Mutational analysis of a minibinder against an Actinosynnema anti-sigma-factor antagonist

The target was an anti-sigma-factor antagonist from Actinosynnema, or possibly one domain of it, with this sequence: MSDSVELSATTSQPDSVLVRVVGELDIATAPTFRDYARDRLPPSGGRMVLDLGGVGLLPASGINALLELRAACEARGARLELLAGCPVLRPLALTGLHRFFTITPLSSEAS

The starting binder was a three-helix minibinder of 71 residues: MTEEEWEEYVRRILLEEASEEYLDFKQDVGRLIERYMEENPDPARRKFFERVIEHLKKVQAYIEEVIERRQ

The two are predicted to dock like this:
Amino acid sequence: MSDSVELSATTSQPDSVLVRVVGELDIATAPTFRDYARDRLPPSGGRMVLDLGGVGLLPASGINALLELRAACEARGARLELLAGCPVLRPLALTGLHRFFTITPLSSEAS
Amino acid sequence: MTEEEWEEYVRRILLEEASEEYLDFKQDVGRLIERYMEENPDPARRKFFERVIEHLKKVQAYIEEVIERRQ
Repeated sequence: MSDSVELSATTSQPDSVLVRVVGELDIATAPTFRDYARDRLPPSGGRMVLDLGGVGLLPASGINALLELRAACEARGARLELLAGCPVLRPLALTGLHRFFTITPLSSEAS
Repeated sequence: MTEEEWEEYVRRILLEEASEEYLDFKQDVGRLIERYMEENPDPARRKFFERVIEHLKKVQAYIEEVIERRQ
């Protein structure tokens, strides 16, 4: 019951896909998230935006899913962008993986 | 964000969260990356993941220094 993740996607112009993630991206849920987003990659030249503002936990399995999606977007020729709050920013910053993503922080101090 | 803004953000997070719990997380990510390099022999992916490993080592050294200074 507590191992669920809620996923939704919205397509917008031009060639943008927004995937919203709510929950935890652990070993039980990360593969589901990865496959959901991978099935919805935009066309070449498009953009996939991952709204991770509702993600409360990003362990190594969640990082793995993000790395796989980065690779899938690269192979497609699409851009990957992350909208991230502290529970996502912290592990990415501490691992240095923030350098491999385009990230927009979702903090009250962003402006 | 600019590279300079990211570096300051990382520095601030490390000062606030330098702890042995992060070292455990770093070890988990390290294992993940090693598995990826074994399963994906593509030279470009290998270089990408080698950069991640190198970064984790630098962060570990910084955390250990901060923890030592607190004592």

The site lay mainly on the target's helices, in the stretches from P59 to A75 and from L89 to F100, and extended to the strand residues I103 and P105. All structures and binding effects described here were computed, and none was measured. Each mutant was compared with the parent, meaning the best design up to that point. The starting design had no reliably predicted binding mode.

Introduced into the binder, H55S gave an improved predicted affinity. The binder now settled into a defined position, with S55 on its third helix resting against target F100. The smaller side chain may have let the helix approach the aromatic ring more closely, although there were no dependable histidine contacts to compare. This mutant became the parent.

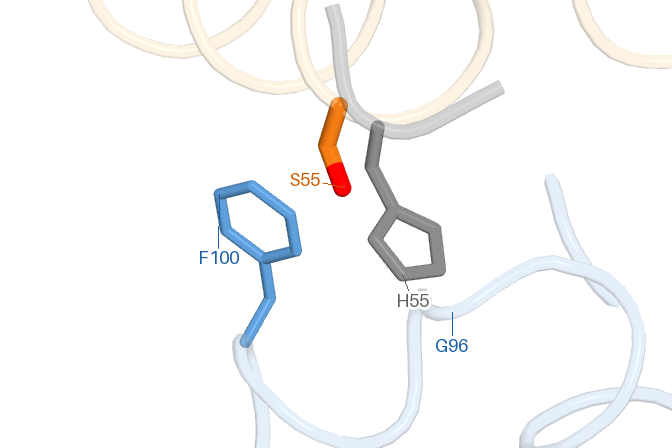
H55S near target G96 and F100, with the old binder laid onto the new pose, the old side chain in gray, the new one in orange and target residues in blue. Here and below, any dashes link polar atoms that lie close in one sampled model; only those that persist from model to model count as bonds in the text.

The W6F/V52I mutations compromised predicted affinity and were discarded. In the parent, W6 on the first helix lay against target L89, H98 and I103, and V52 on the third met target L67 and F100. The mutant could not be placed reliably. A smaller ring may have covered too little surface, or isoleucine may have crowded its neighbors, but the effects were not separated.

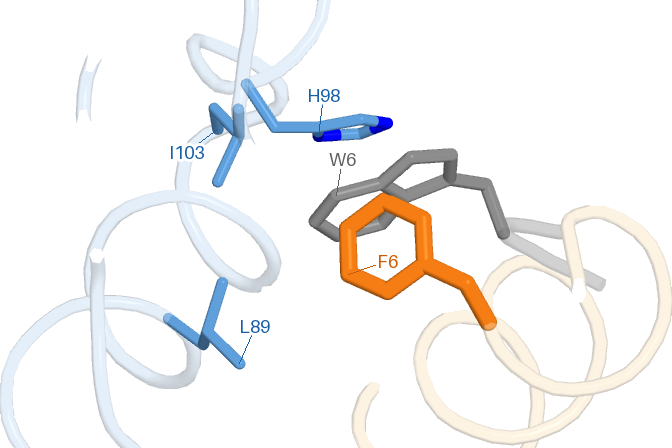
W6F laid onto the parent's pose, with target L89, H98 and I103.

For E17Q/L32R, the prediction in short was little change in binding. On the first helix, Q17 replaced a salt bridge to target R90 with a hydrogen bond. On the second, R32 kept the leucine's contacts with target A60 and N64 and added S61, suggesting that arginine's aliphatic stem could stand in for leucine. Binder D28 also reached target A60, and binder R51 paired with target E74, without net benefit. The parent was retained.

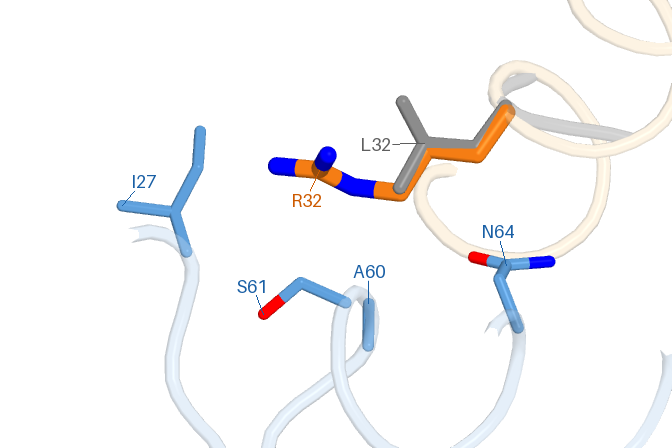
L32R with target I27, A60, S61 and N64.

Mutant L32V/F48I was classified as likely affinity-reducing and was dropped. Binder L32 had contacted target A60 and N64, while F48 on the third helix had sat among target L67, R70, A71 and F100. No dependable complex remained. Both replacements were smaller and beta-branched, so either could have loosened the packing or destabilized its helix.

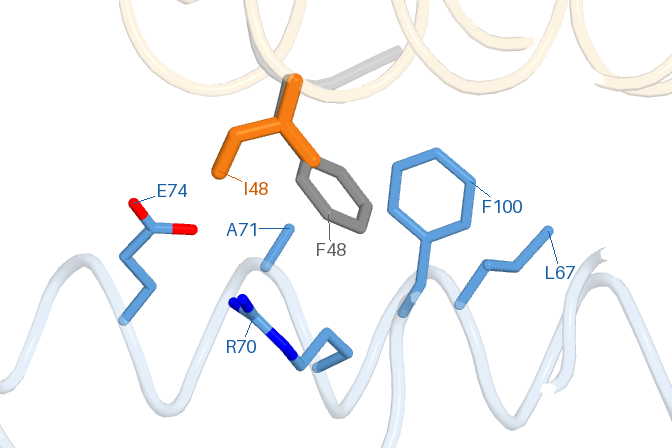
F48I laid onto the parent's pose, with target L67, R70, A71, E74 and F100.

What F25L/L32Y did to modelled binding was strengthen it. On the second helix, L25 kept the phenylalanine's contacts with target P59, A60, P91 and T95 but lost I63. Y32 kept target N64, left A60, and both packed against and hydrogen-bonded to E68. Elsewhere, binder E21 engaged target R90 and L94 and binder Y22 reached T95, while binder L14 and I33 lost contacts. Tyrosine's reach and hydroxyl plausibly suited this polar patch, but neither mutation was isolated. Both were carried forward.

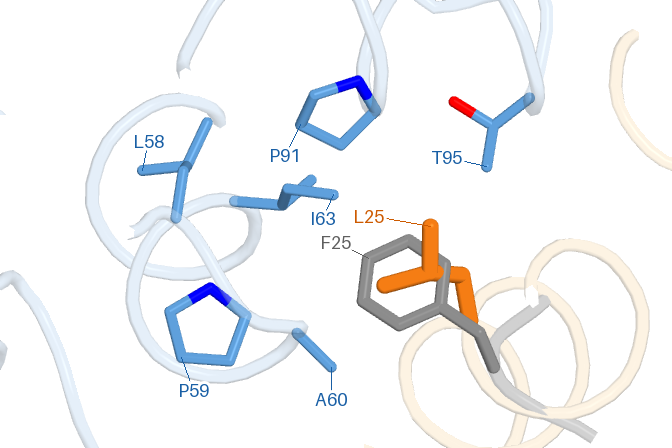
F25L with target L58, P59, A60, I63, P91 and T95.

Placed in the third helix, R51F gave a severely compromised predicted affinity and was rejected. Although close to the like-charged target R70, the arginine had formed a salt bridge with target E74 and lain against F100. Phenylalanine lost the bridge and only grazed F100. Binder E21 also let go of target R90 and L94, and new packing by binder L14, L25 and K26 did not compensate.

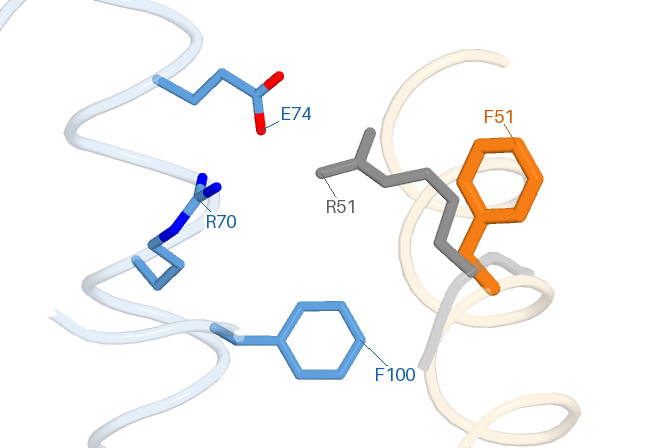
R51F with target R70, E74 and F100.

The R51E/A61E mutations lowered predicted affinity and were not kept. Binder E51 still contacted target F100 but could not pair with E74, and position 61, further along the helix, had no stable target contact before or after. Removing the apparent repulsion from target R70 thus brought no net gain, perhaps because the glutamate now lay near another acid.

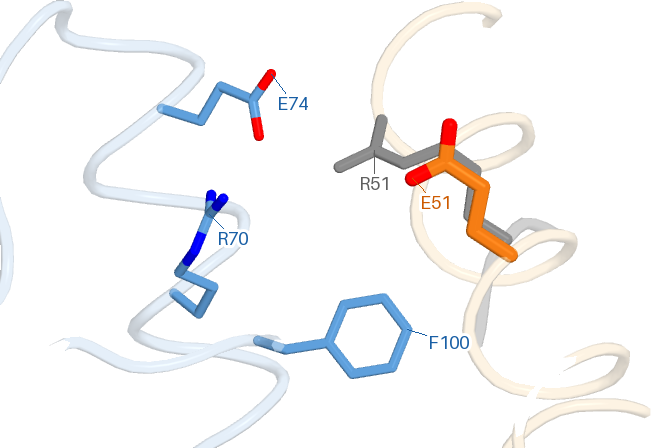
R51E with target R70, E74 and F100.

In brief, K26T likely left binding about the same. The lysine on the second helix had only brushed target T95, whereas threonine packed against it. Binder L14, Y22 and L25 gained contacts while binder W6 and E21 lost some, and these shifts may have cancelled out. The parent stayed as it was.

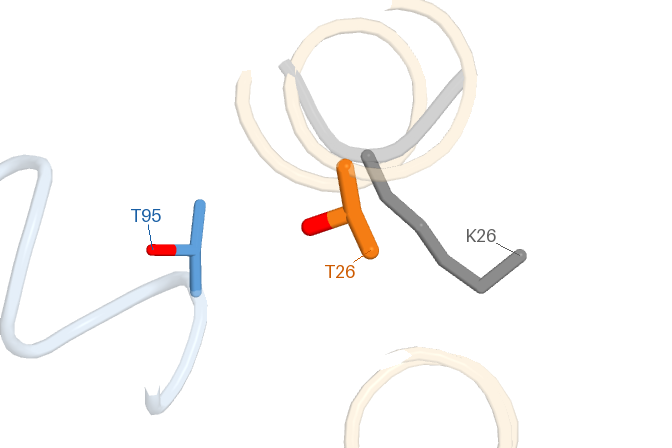
K26T with target T95.

Mutant R45K was classified as likely affinity-neutral and was not adopted. Either side chain on the third helix rested on target A71, and the only addition was between binder L25 and target I63. The contact at position 45 probably relied on the aliphatic stem that both residues share.

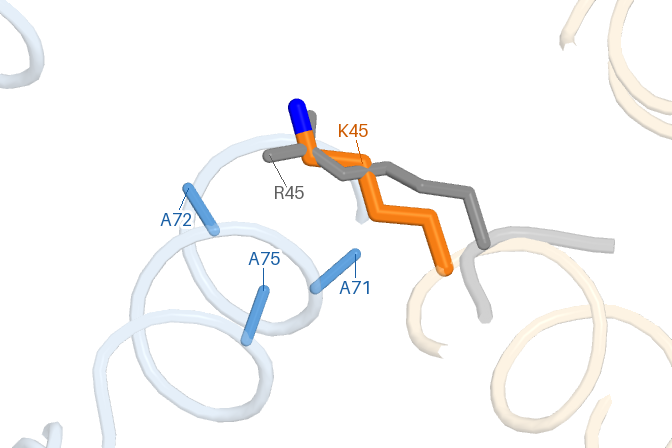
R45K with target A71, A72 and A75.

The predicted effect of D28A/Y32Q/V52A on binding was to weaken it greatly, and the mutant was discarded. In the parent, D28 had touched target A60, Y32 had engaged target N64 and E68, and V52 had packed against target L67 and F100. The mutant had no well-defined binding mode. Trimming side chains on the second and third helices together probably removed too much contact surface, though each mutation's share was unknown.

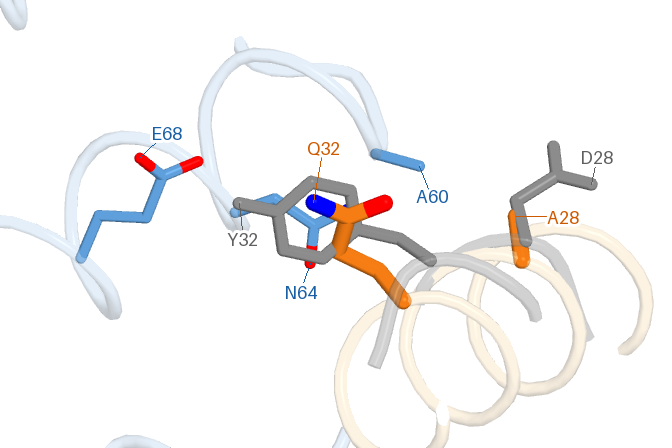
Y32Q and D28A with target A60, N64 and E68.

Introduced together, E3P/F48L gave a reduced predicted affinity and were set aside. Near the start of the first helix, proline lost the glutamate's salt bridge to target R99. Binder L48 still met target R70, A71 and F100 but no longer reached L67, and contacts along the first helix were rearranged. Either the lost charge pair or the smaller hydrophobic side chain could have accounted for the decline.

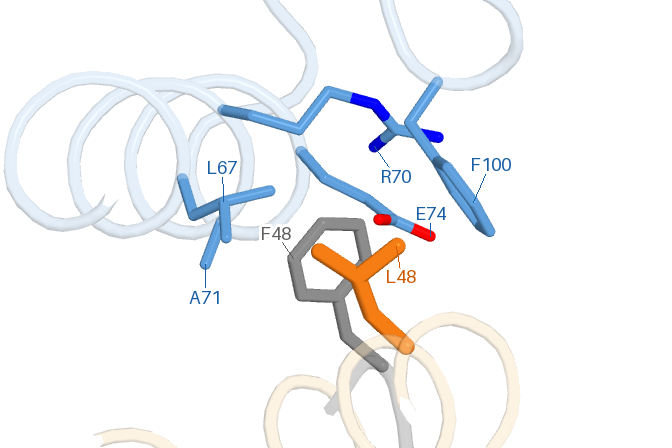
F48L with target L67, R70, A71, E74 and F100.

The V10A/Y36K mutations boosted predicted affinity. On the first helix, valine had only skimmed target A93, whereas alanine packed against it. On the second, a marginal contact between tyrosine and target E68 gave way to a lysine salt bridge. Binder L14 and R45 gained packing on target L94 and A75, respectively, while binder I13, L25 and F49 lost some. Closer approach and charge pairing were both plausible contributors, and this mutant became the parent.

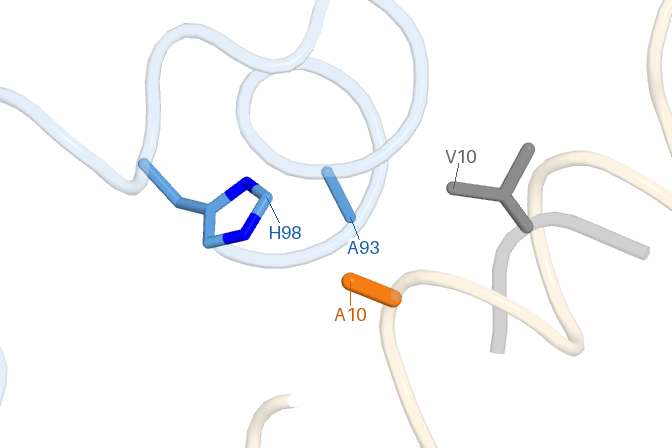
V10A with target A93 and H98, the old binder laid onto the new pose.

For Y9R/F48D, the short answer was likely much worse binding. Y9 on the first helix had covered target L89 and A93, and F48 had occupied the patch around target L67 and F100. With charges at both positions, the binder could no longer be positioned reliably, possibly because of the cost of burying them against nonpolar surface. Neither mutation was kept.

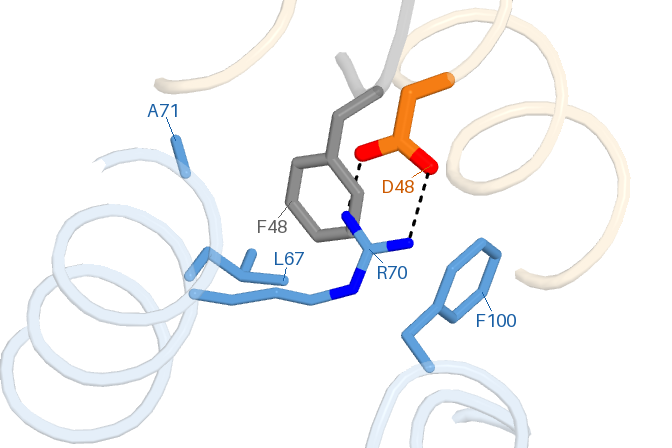
F48D with target L67, R70, A71 and F100.

Mutant R12W/R51W was predicted to be strongly affinity-reducing and was rejected. Position 12 on the first helix had no lasting target contact in either form. W51 kept the contact with target F100, but binder A44 and R45 lost target A75, suggesting that the bulky ring disturbed the third helix. In this parent R51 had no salt bridge to target E74, so that bridge could not fully explain the apparent preference for arginine.

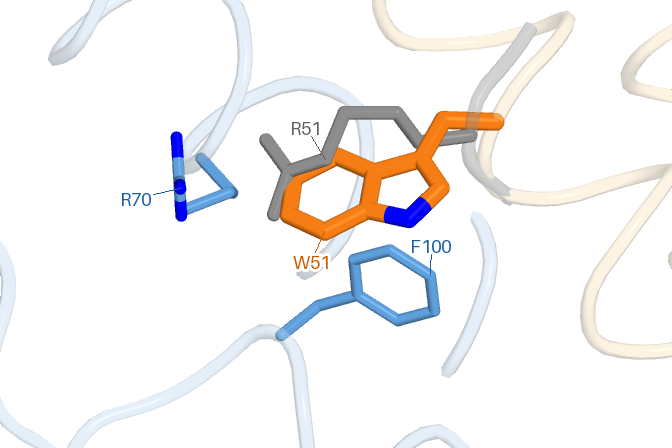
R51W with target R70 and F100.

What R12L/R45P did to computed binding was weaken it sharply, and the parent was retained. Position 12 again made no stable contact. Binder R45 had packed against target A71 and A75, which proline only grazed. Proline lacks both a long stem and a backbone amide hydrogen, so it may have cost packing and distorted the third helix, although an effect of R12L was not excluded.

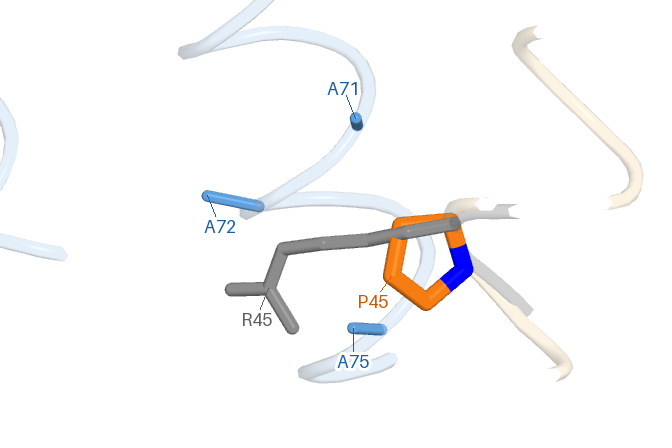
R45P with target A71, A72 and A75.

Introduced into the binder, K26T/K58E gave a higher predicted affinity, and both were carried forward. T26 packed against target T95, whereas the lysine in this parent had no persistent contact. Position 58 on the third helix made no stable target contact as either residue. Because K26T alone had been about neutral in an earlier parent, the gain might have come from the new background, the charge reversal or their combination. The contacts did not settle this.

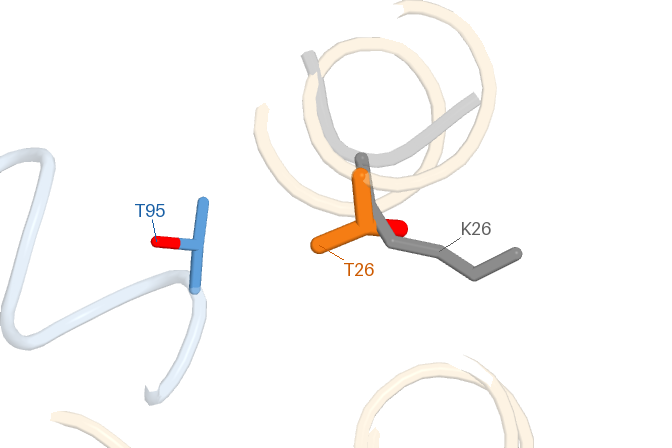
K26T beside target T95.

The E7D/I13L/L14I mutations, all on the first helix, raised predicted affinity and were adopted. D7 formed a hydrogen bond to target H98, whereas the longer glutamate had held no steady contact. L13 kept target L94 and exchanged A93 for R90, I14 stayed on L94, and binder A10 lost a contact with target H98. These conservative changes may have refined the fit of the helix, but none could be credited individually.

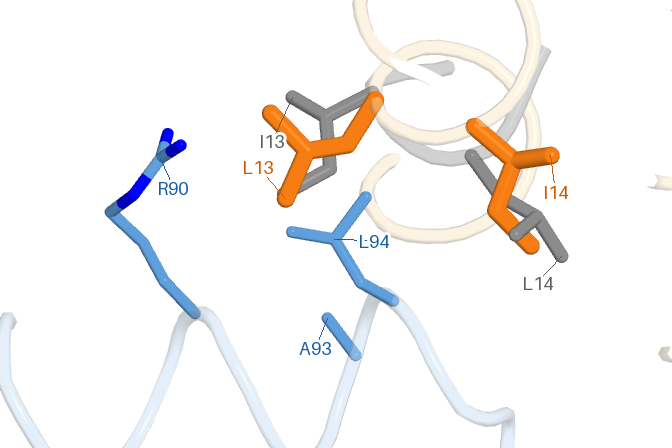
I13L and L14I with target R90, A93 and L94.

In short, A10H/K36H/F48V likely worsened binding and was dropped. Binder H10 hydrogen-bonded to the backbone of target A93 and extended its packing to G96 and H98. However, H36 lost the salt bridge to target E68, and V48 lost target L67 and F100 while picking up E74. Binder W6, T26 and I33 also lost contacts. Together these losses apparently outweighed the additions, which included a salt bridge from binder R45 to target E68.

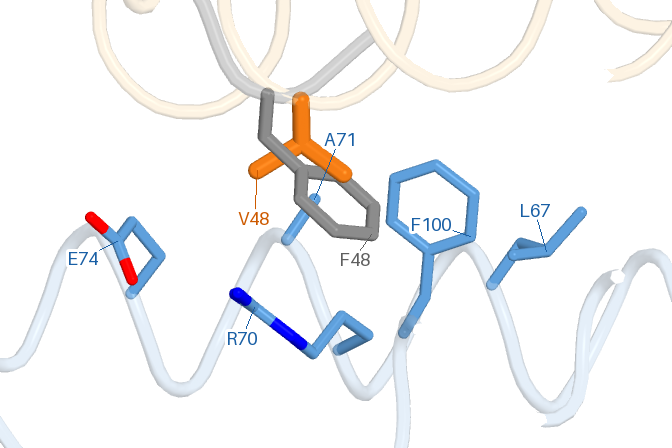
F48V with target L67, R70, A71, E74 and F100.

Mutant L25Y was classified as likely affinity-reducing and was not kept. Tyrosine retained the leucine's contacts with target A60, I63 and T95, added P59 and P91, and hydrogen-bonded to the backbone of target L58. The contacts therefore did not explain the decline. Crowding or the cost of burying a hydroxyl was possible, and crowding would agree with the earlier gain in the mutant containing F25L.

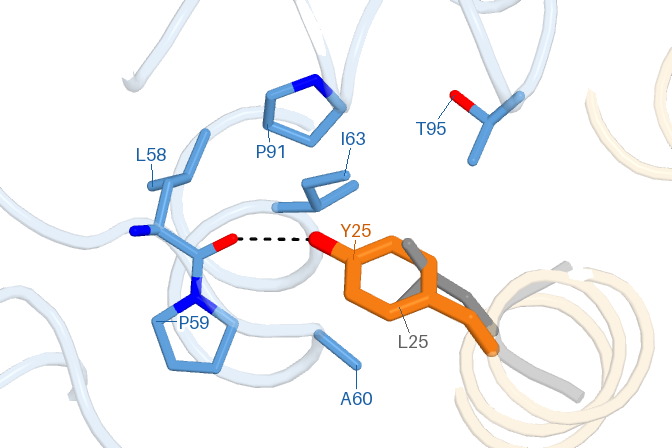
L25Y with target L58, P59, A60, I63, P91 and T95.

The best design combined E7D/V10A/I13L/L14I/F25L/K26T/L32Y/Y36K/H55S/K58E. It had a confidently modelled interface and was predicted to bind far better than the starting design. Its sequence was: MTEEEWDEYARRLILEEASEEYLDLTQDVGRYIERKMEENPDPARRKFFERVIESLKEVQAYIEEVIERRQ

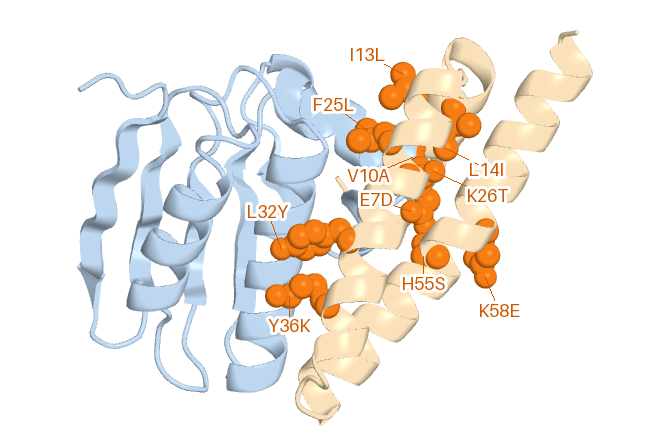
The final complex, with the target in pale blue, the binder in pale orange and side chains that differ from the start as orange spheres.

Overall, the predictions favored a binder that covered the target's nonpolar surface with all three helices. On the third, they favored an aromatic F48 and a compact V52 against target L67 and F100, a small S55 and an arginine at 51 beside F100, and a long arginine or lysine at 45 over target A71. On the second, they favored leucine at 25 against target A60, I63 and T95, with T26 alongside. On the first, W6 covered target L89, I103 and P105, Y9 and a small A10 met target A93, and aliphatic residues at 13 and 14 met target L94. Around this core, the favored polar pairings were binder Y32 and K36 with target E68, binder D7 with target H98, and binder E17 with target R90, where glutamine also appeared tolerable.

The predictions disfavored aromatic or acidic replacements at binder position 51, tyrosine at 25, and mutants carrying proline at 45 or a smaller or charged residue at 48. The evidence was most direct for S55, R51 and L25, where single mutations changed predicted binding, while most other preferences were inferred from combined mutations. Added contacts alone were not a dependable sign of stronger predicted binding.